The target is a CdiI immunity protein domain-containing protein from Chloroflexota.

Target sequence: MSDERLRKQIADFFVRTGHAHHQAFLETDGADPDWPLWYADYMREELAKLLNAEFTRSELTYLLVRLDKERAFNAPGSYWPDYYAKQLLNWYL

Starting antibody Fv, with heavy (HC) and light (LC) chains each numbered sequentially: VH: EVQLVESGGGLVQPGGSLRLSCAASGFTYSDYEAHWVRQAPGKGLEWVAYINTKYGLIYYADSVKGRFTISADTSKNTAYLQMNSLRAEDTAVYYCARGEVVSPGYYREYWGQGTLVTVSS VL: DIQMTQSPSSLSASVGDRVTITCRASQSIYVDLAWYQQKPGKAPKLLIYSASYLESGVPSRFSGSRSGTDFTLTISSLQPEDFATYYCQQRNDVLWTFGQGTKVEIK

Backbone model:
Amino acid sequence: MSDERLRKQIADFFVRTGHAHHQAFLETDGADPDWPLWYADYMREELAKLLNAEFTRSELTYLLVRLDKERAFNAPGSYWPDYYAKQLLNWYL
Amino acid sequence: EVQLVESGGGLVQPGGSLRLSCAASGFTYSDYEAHWVRQAPGKGLEWVAYINTKYGLIYYADSVKGRFTISADTSKNTAYLQMNSLRAEDTAVYYCARGEVVSPGYYREYWGQGTLVTVSS
Amino acid sequence: DIQMTQSPSSLSASVGDRVTITCRASQSIYVDLAWYQQKPGKAPKLLIYSASYLESGVPSRFSGSRSGTDFTLTISSLQPEDFATYYCQQRNDVLWTFGQGTKVEIK
């Protein structure tokens, strides 16, 4: 199933992004209140290609903030990369 | 240096109460996600309770629901576990564990040293 | 409720051995699995998160892998400090579930 394969690719990209972010923020042991901005910068170009979408850094920052809130409220036990991937696919494909 | 320190354990009779504390230092944020996990002598790990202070979410294991209350004071960077109606099967070392809830890519977890709760008549 | 079935419950091995510990989830948890090491009298220590990523400071002899709902922790060459109990843990839900543990002992 191509949608299932794509979801896994996006979730894996979120996992890699989290790892890269942690390496960039070693002084605070990964803590960064502005992580949606950092993630958006890191992910925008590749994520847009995966979703066949166009969004600016600011738009993706907003989407990531929205995903964080929606996950906490609607699916607080879910694995965040999978939740984010599923929701992005739902919104764009 | 990040540290978590549990306190408040001790010997208590069945039906009694104890309040455990998990004080955090070295964290850069006041918001966090905290868990209590217990381990009975010679047994495996059992999750007990969860709090997410960013969104105000609280969950309990069925075995403690209605008897235990998790809370947090973010100004003191401390989570609490109020344990009421204690039973012999609650005897365990209680650990707190904390991750960063405001940074989803943060997979560094911290655990305290544990505090022993003994419920014995 | 997501159950984690961990095997074996114990094993004996010599320094230098390759050690493999497995966990099976009762339902899909994607990659939401962690591995912990615990020594007597100490808190659990996170080794692996997201099924295959090493926590900072964890030696490269530790690795994790996934095949569907089956997860494996491998220690490629057992060291004296690796004699401990190992736990898997699912994180697909805030209601964490641990495997029962695997005690790794000196042969």
């Amino acid at each position: 199933m191509s949608d299932e394969r794509l979801r896994k690719q996006i979730a894996d990209f979120f996992v890699r992004t989290g790892h890269a972010h942690h390496q960039a923020f070693l002084e605070t042991d990964g803590a960064d209140p502005d992580w949606p901005l950092w993630y958006a910068d890191y992910m925008r170009e590749e994520l847009a290609k995966l979703l066949n979408a166009e969004f600016t850094r600011s738009e993706l920052t907003y989407l990531l903030v929205r995903l964080d809130k929606e996950r906490a409220f609607n699916a607080p036990g879910s694995y965040w990369p999978d939740y984010y991937a599923k929701q992005l696919l739902n919104w764009y494909l | 240096e990040v540290q978590l320190v549990e306190s408040g354990g001790g010997l208590v009779q069945p039906g009694g109460s104890l309040r455990l504390s998990c004080a955090a230092s070295g964290f850069t944020y006041s918001d966090y996600e905290a868990h209590w996990v217990r381990q009975a002598p010679g047994k495996g790990l059992e999750w007990v309770a969860y709090i997410n202070t960013k969104y105000g979410l609280i969950y309990y294991a069925d075995s403690v629901k209605g008897r235990f209350t998790i809370s947090a004071d973010t100004s003191k960077n401390t989570a609490y576990l109020q344990m009421n109606s204690l039973r012999a099967e609650d005897t365990a070392v209680y650990y707190c564990a904390r991750g960063e809830v405001v940074s989803p890519g943060y997979y560094r977890e911290y655990w305290g040293q544990g505090t022993l709760v003994t419920v014995s008549s | 409720d997501i159950q984690m079935t961990q095997s074996p419950s114990s094993l004996s091995a010599s320094v230098g051995d390759r050690v493999t510990i497995t966990c099976r989830a009762s339902q899909s948890i994607y990659v939401d699995l962690a591995w912990y090491q615990q020594k007597p009298g100490k808190a659990p220590k996170l080794l692996i998160y997201s099924a295959s990523y090493l926590e900072s400071g964890v030696p490269s002899r530790f690795s994790g892998s996934r095949s569907g709902t089956d997860f494996t922790l491998t220690i490629s060459s057992l060291q004296p400090e690796d004699f401990a109990t190992y736990y898997c843990q699912q994180r697909n839900d805030v209601l964490w579930t641990f495997g029962q543990g695997t005690k790794v002992e000196i042969k």

Every structure and outcome here is a computer prediction, and none is a laboratory measurement.

Problem 1. Do HC Gly105Leu, HC Tyr107Thr and LC Ile29Asp together improve or worsen predicted binding?

Solution. They improve it, and this variant becomes the parent sequence, the best design so far and the basis for further steps. In CDR-H3, HC Gly105 offers only a backbone hydrogen bond to target Tyr39, whereas leucine packs against target His21, Trp35 and Tyr39. The pose shifts: HC residue 107 moves from target Trp80 to Gly30, and HC Tyr106 picks up Trp80. LC residue 29 makes no lasting contact in either form. Covering aromatic rings with leucine plausibly helps, although no mutation is tested alone.

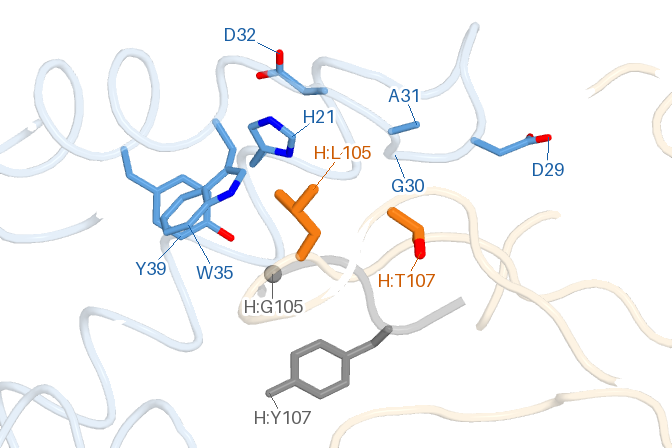
HC Gly105Leu and Tyr107Thr, with old side chains gray, new ones orange, and target residues including His21, Gly30, Trp35 and Tyr39 blue. Throughout, dashed lines are the polar contacts of just the one model drawn; the description keeps to bonds found in a majority of the models.

Problem 2. Do HC Leu57Asp and LC Asp32Leu make the antibody bind better in the prediction?

Solution. No, predicted binding is far worse, so the parent sequence stays. HC Leu57 rests on target Ala72 and Phe73, and LC Asp32 on target Tyr79. The variant cannot be placed reliably, so its contacts are unknown. Putting a charge against a nonpolar patch is one likely cost.

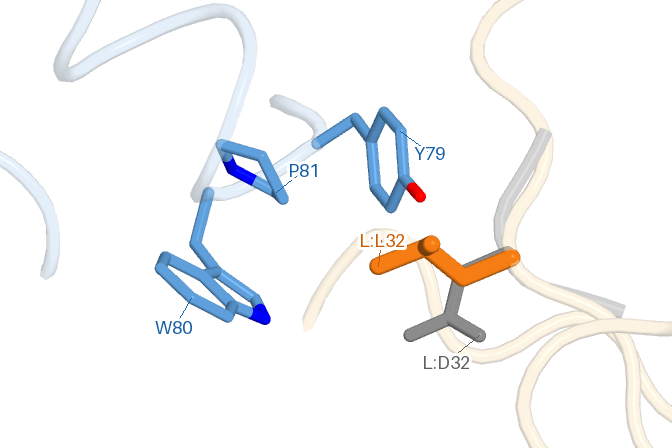
LC Asp32Leu near target Tyr79, Trp80 and Pro81, with the variant overlaid on the earlier pose.

Problem 3. Determine whether the HC Tyr29Val, HC Tyr55Asp variant retains, exceeds or falls short of the parent sequence's predicted binding.

Solution. It falls short and is dropped. HC Tyr29 touches target Pro33, while HC Tyr55 in CDR-H2 hydrogen bonds to target Asp68 and lies along Lys69, Ala72 and Phe73. No dependable pose emerges, but aspartate would probably cover less of this helix and repel Asp68.

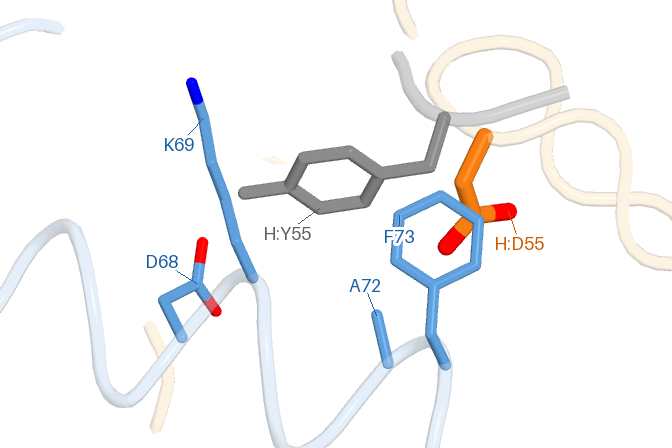
HC Tyr55Asp beside target Asp68, Lys69, Ala72 and Phe73.

Problem 4. Is HC Tyr59Gly with LC Asn92Ser expected to improve or worsen binding?

Solution. It greatly improves predicted binding, and both mutations are carried forward. HC residue 59 gives up target Pro76, which HC Leu57 now reaches. In CDR-L3, LC Asn92 has a backbone hydrogen bond to target Arg71 and leans on Tyr79, whereas serine only grazes Tyr79. These changes are mostly losses and do not explain the gain, though smaller residues may let the loops settle better.

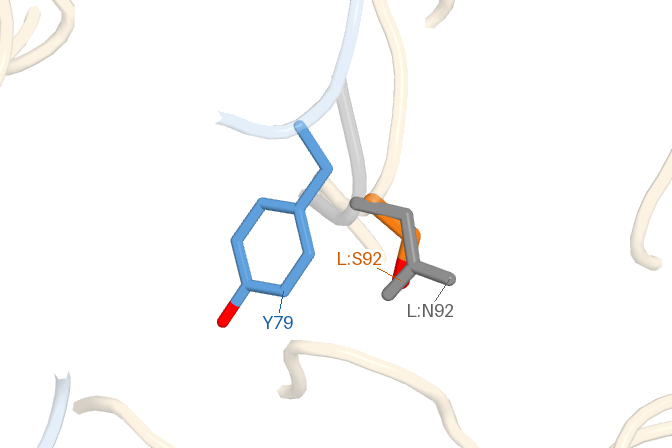
LC Asn92Ser beside target Tyr79, with the old binder overlaid on the new pose.

Problem 5. Do LC Arg91Tyr and Asp93Ser strengthen modelled binding?

Solution. No, it is far weaker, and neither is kept. In the parent sequence's CDR-L3, LC Arg91 has no stable target contact and LC Asp93 only brushes target Gly77. The variant has no trustworthy pose. Such sparse contacts cannot explain the loss; these residues may support the loop's shape.

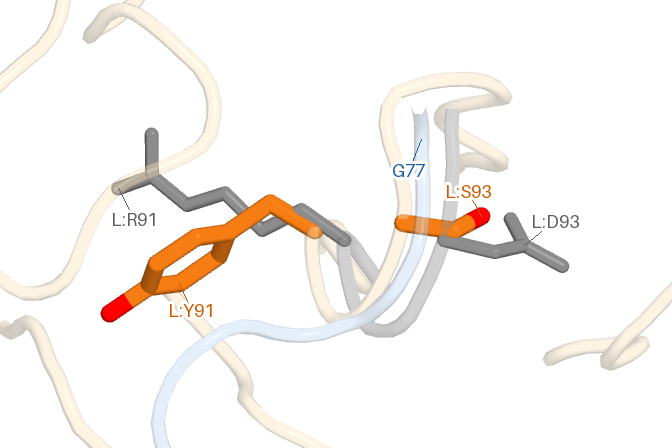
LC Arg91Tyr and Asp93Ser near target Gly77, with the variant overlaid on the earlier pose.

Problem 6. Decide whether LC Tyr30Phe with LC Ser92Gly matches, exceeds or falls short of the parent sequence's computed binding.

Solution. It falls short and is set aside. LC Phe30 keeps tyrosine's contact with target Tyr79 and adds Asp82 and Tyr83. LC Gly92 replaces a glancing contact with a backbone hydrogen bond to Tyr79. However, HC Tyr55 loses its hydrogen bond to target Asp68, and HC Pro104 its packing against target Tyr39. These distant losses may outweigh the local gains.

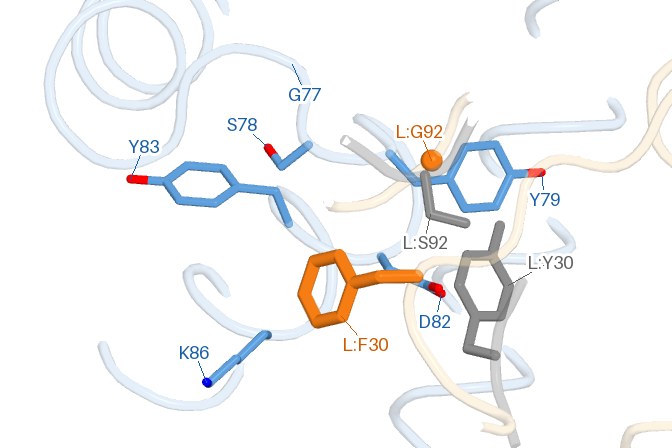
LC Tyr30Phe and Ser92Gly near target Tyr79, Asp82 and Tyr83, with the old binder overlaid on the new pose.

Problem 7. Can you tell whether HC Tyr106Thr with LC Ser56Ala improves or worsens predicted binding?

Solution. It worsens it sharply, and the parent sequence stands. HC Tyr106 in CDR-H3 spans target Gly18, His22 and Trp80, while threonine keeps only the His22 contacts. LC residue 56 skims target Leu26 either way. Losing the ring's reach is the likelier cause, though it is not isolated.

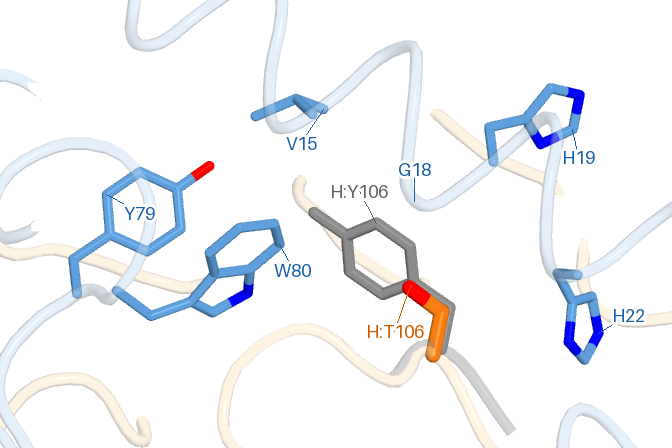
HC Tyr106Thr among target Gly18, His22 and Trp80.

Problem 8. Are LC Tyr30Phe and Asp32Met predicted to make the antibody bind better?

Solution. No, it is predicted to bind far worse, so both are discarded. Both CDR-L1 positions still touch target Tyr79, and LC Phe30 adds target Lys8, Ala11 and Asp82. HC Pro104 loses its packing against target Tyr39. The contacts do not account for so large a drop; the polar groups removed may matter.

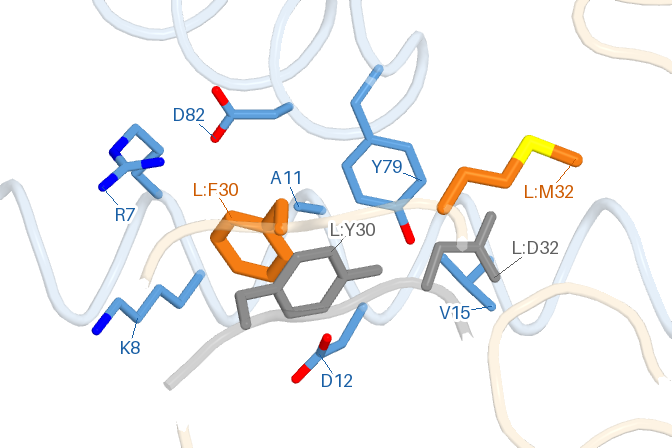
LC Tyr30Phe and Asp32Met near target Lys8, Ala11, Tyr79 and Asp82.

Problem 9. Determine whether HC Ser103Asp with HC Leu105Phe retains, exceeds or falls short of the parent sequence's modelled binding.

Solution. It falls short and is not kept. HC Ser103 touches target Trp80, whereas aspartate sits near the likewise negative target Asp68. HC Phe105 keeps leucine's contacts with target His21 and Trp35 and adds Gly30 and Ala31, but HC Tyr55 and Tyr106 lose hydrogen bonds. Charge repulsion, extra bulk or both could be responsible.

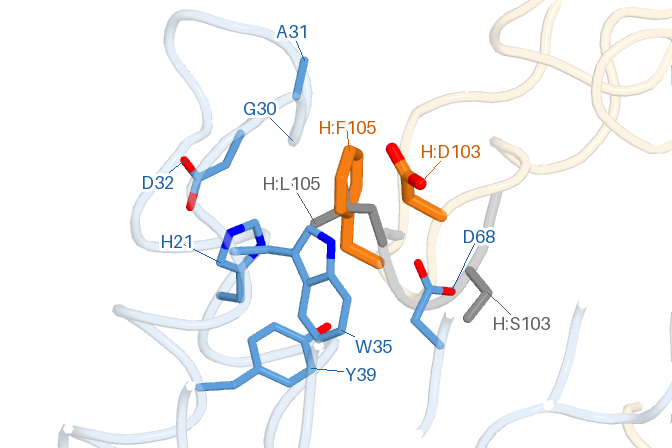
HC Ser103Asp and Leu105Phe near target His21, Trp35 and Asp68.

Problem 10. Do HC Arg108Lys, LC Tyr49His and LC Tyr53Phe improve or worsen computed binding?

Solution. They worsen it greatly and are dropped. HC Arg108 holds target Asp29 through a salt bridge and a backbone hydrogen bond. The framework residue LC Tyr49 hydrogen bonds to target His19 and rests on His22, while LC Tyr53 covers target Val15 and His19. The variant yields no reliable pose, suggesting that similar side chains are not necessarily interchangeable here.

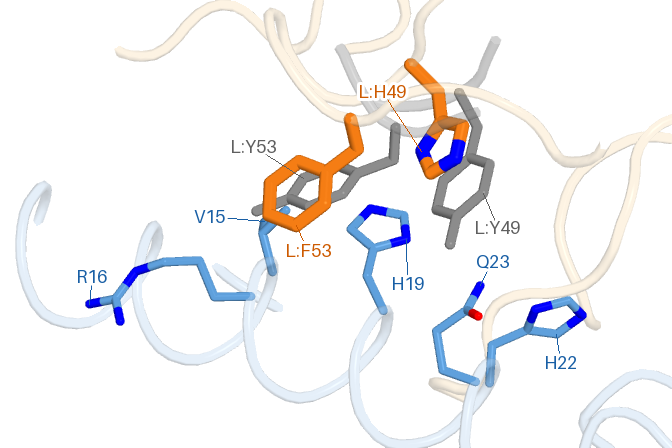
LC Tyr49His and Tyr53Phe facing target Val15, His19 and His22.

Problem 11. Does predicted binding go up with HC Pro104Phe, LC Asp32Tyr and LC Tyr49Thr?

Solution. No, it falls steeply, leaving the parent sequence unchanged. HC Pro104 nestles among target Trp35, Tyr39, Trp80 and Tyr84, but phenylalanine reaches only Trp35. LC Thr49 loses tyrosine's hydrogen bond to target His19 and its contact with His22. LC residue 32 stays on target Tyr79. The aromatic pocket probably suits proline's compact, rigid ring, though the other mutations may share the cost.

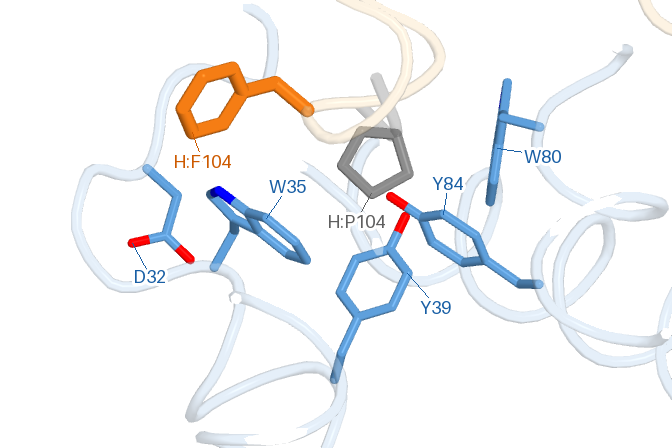
HC Pro104Phe with target Trp35, Tyr39, Trp80 and Tyr84.

Problem 12. Work out whether HC Tyr32Met with HC Thr107Lys matches, exceeds or trails the parent sequence in predicted binding.

Solution. It trails and is set aside. HC residue 32 loses a faint contact with target Ala31, and lysine touches target Gly30 as threonine does. Contacts appear elsewhere, but HC Pro104 loses its hydrogen bond to target Tyr39 and HC Tyr106 its packing against target His22, suggesting a less well seated CDR-H3.

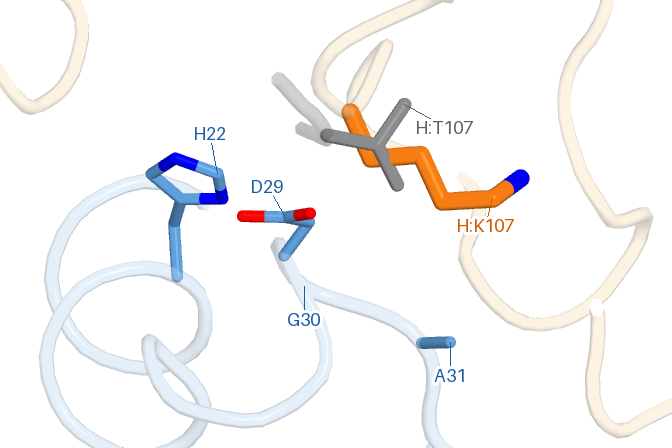
HC Thr107Lys near target His22, Asp29, Gly30 and Ala31.

Problem 13. Can you tell whether HC Ile58Thr with LC Leu95Pro improves or worsens modelled binding?

Solution. It improves it greatly, and both mutations join the parent sequence. Neither position, in CDR-H2 and CDR-L3 respectively, makes lasting target contact before or after. LC Ser92 now packs against target Tyr79, while HC Pro104 stops packing against target Tyr39. The benefit is presumably indirect; proline might stiffen CDR-L3 in a useful shape.

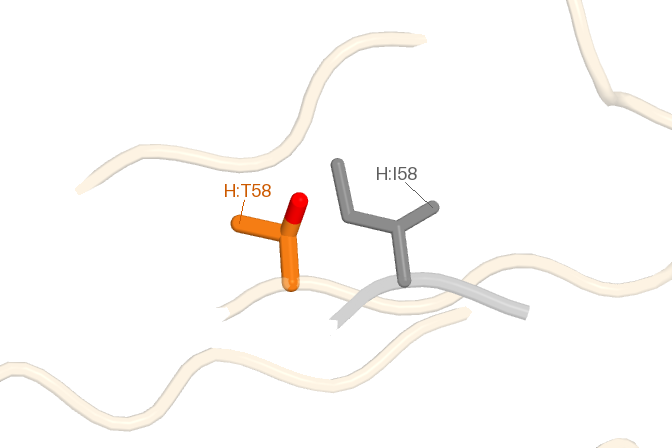
HC Ile58Thr, with no target residue near enough to draw.

Problem 14. Are HC Tyr32Met and Tyr106Thr expected to give tighter binding?

Solution. No, predicted binding is far weaker, and neither is kept. HC residue 32 has no stable contact either way. HC residue 106 abandons target Gly18, His22 and Trp80 for Gly30, the pose shifts, and HC Val102 and Pro104 lose backbone hydrogen bonds. Together with step 7, this points to HC Tyr106 as an anchor.

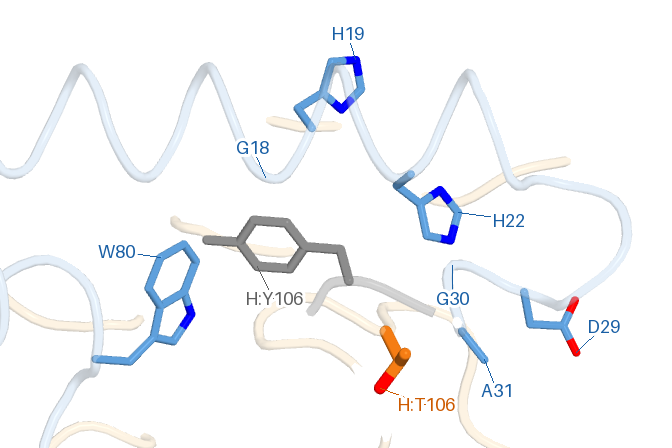
HC Tyr106Thr with target Gly18, His22, Gly30 and Trp80.

Problem 15. Determine whether the HC Arg98Lys, LC Asp32Asn, LC Ser92Ala variant retains, exceeds or falls short of the parent sequence's computed binding.

Solution. It falls far short and is discarded. HC residue 98 has no persistent target contact in either form, and both LC positions keep their interactions with target Tyr79. LC Tyr49 loses packing against target His19, but other contacts are gained, so the drop remains unexplained.

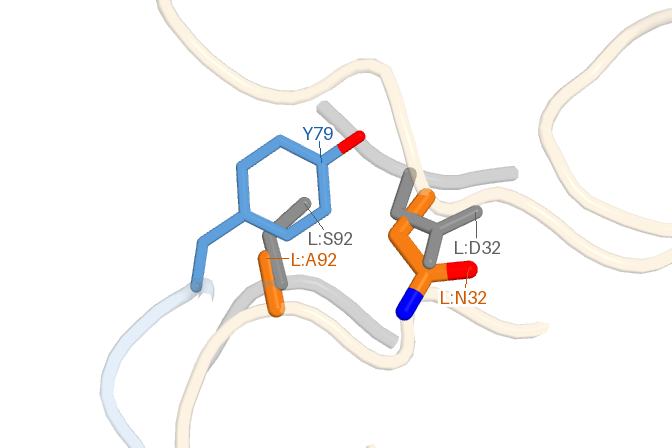
LC Asp32Asn and Ser92Ala beside target Tyr79.

Problem 16. Do LC Tyr53Leu and Ser92Asn improve or worsen predicted binding?

Solution. They worsen it severely, so the parent sequence stays. In CDR-L2, leucine loses the hold of LC Tyr53 on target Val15 and His19. LC Asn92 gives up serine's packing and backbone hydrogen bond with target Tyr79 and merely grazes Ala75. The pose shifts too. As in step 4, serine appears to fit better than asparagine, though neither step isolates it.

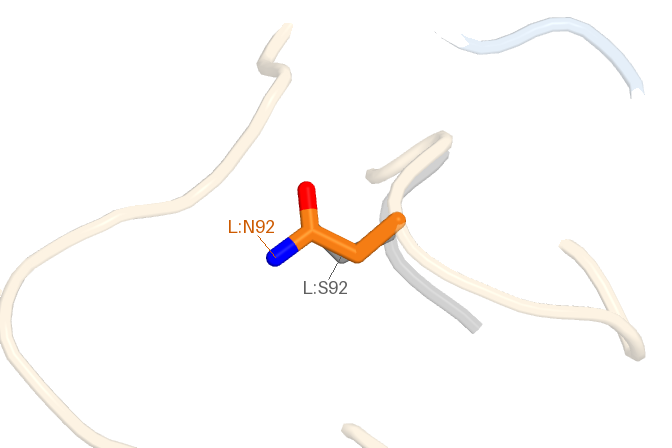
LC Ser92Asn, with the old binder overlaid on the new pose and no target residue near enough to draw.

Problem 17. Do HC Pro104Leu and LC Tyr49Asn raise modelled binding?

Solution. No, it drops sharply, and both are rejected. HC Pro104 contacts target Trp35, Tyr39, Trp80 and Tyr84, and LC Tyr49 engages target His19 and His22. Neither replacement keeps a stable contact. As in step 11, the two positions change together, so either or both may cause the loss.

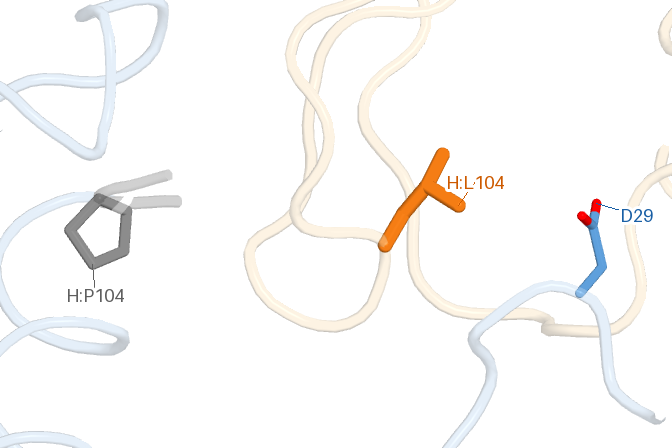
HC Pro104Leu with target Asp29, the old binder overlaid on the new pose.

The best design overall comes from step 13 and is predicted to bind far better than the start. It carries HC Ile58Thr, Tyr59Gly, Gly105Leu and Tyr107Thr, with LC Ile29Asp, Asn92Ser and Leu95Pro.

Final sequence: VH: EVQLVESGGGLVQPGGSLRLSCAASGFTYSDYEAHWVRQAPGKGLEWVAYINTKYGLTGYADSVKGRFTISADTSKNTAYLQMNSLRAEDTAVYYCARGEVVSPLYTREYWGQGTLVTVSS VL: DIQMTQSPSSLSASVGDRVTITCRASQSDYVDLAWYQQKPGKAPKLLIYSASYLESGVPSRFSGSRSGTDFTLTISSLQPEDFATYYCQQRSDVPWTFGQGTKVEIK

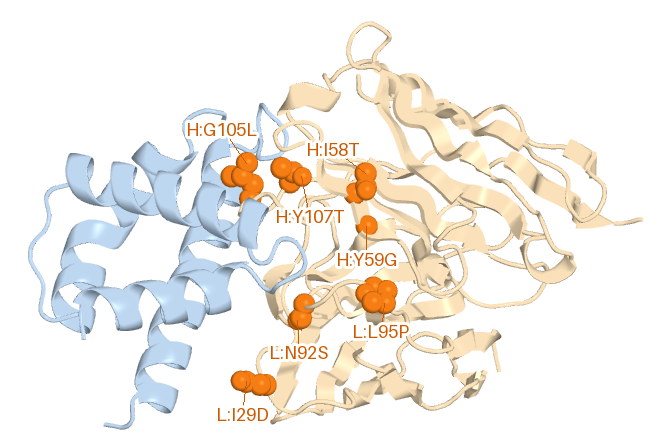
The final complex, with the target pale blue, the binder pale orange and side chains that differ from the start as orange spheres.

Against this target, the predictions favor a CDR-H3 fitted to the aromatic patch: compact HC Pro104 against target Trp35, Trp80 and Tyr84, aliphatic HC Leu105 against target His21, Trp35 and Tyr39, and the HC Tyr106 ring spanning target Gly18, His22 and Trp80. Nearby, HC Arg108 and Tyr110 hydrogen bond to target Asp29.

Around this core, they favor positive HC Lys54 and hydrogen bonding HC Tyr55 at target Asp68, nonpolar HC Leu57 at target Ala72 and Pro76, and LC Tyr49 and Tyr53 along the target helix bearing Val15, His19 and His22. Target Tyr79 is best served by LC Tyr30, acidic LC Asp32 and small LC Ser92. HC Thr58, HC Gly59 and LC Pro95 may help indirectly.

The predictions disfavor acidic residues near target Asp68, larger replacements for HC Pro104, and substitution of the main interface tyrosines or LC Asp32, although all these lessons come from combined mutations. Added contacts do not reliably improve predicted binding, especially when established ones are lost elsewhere.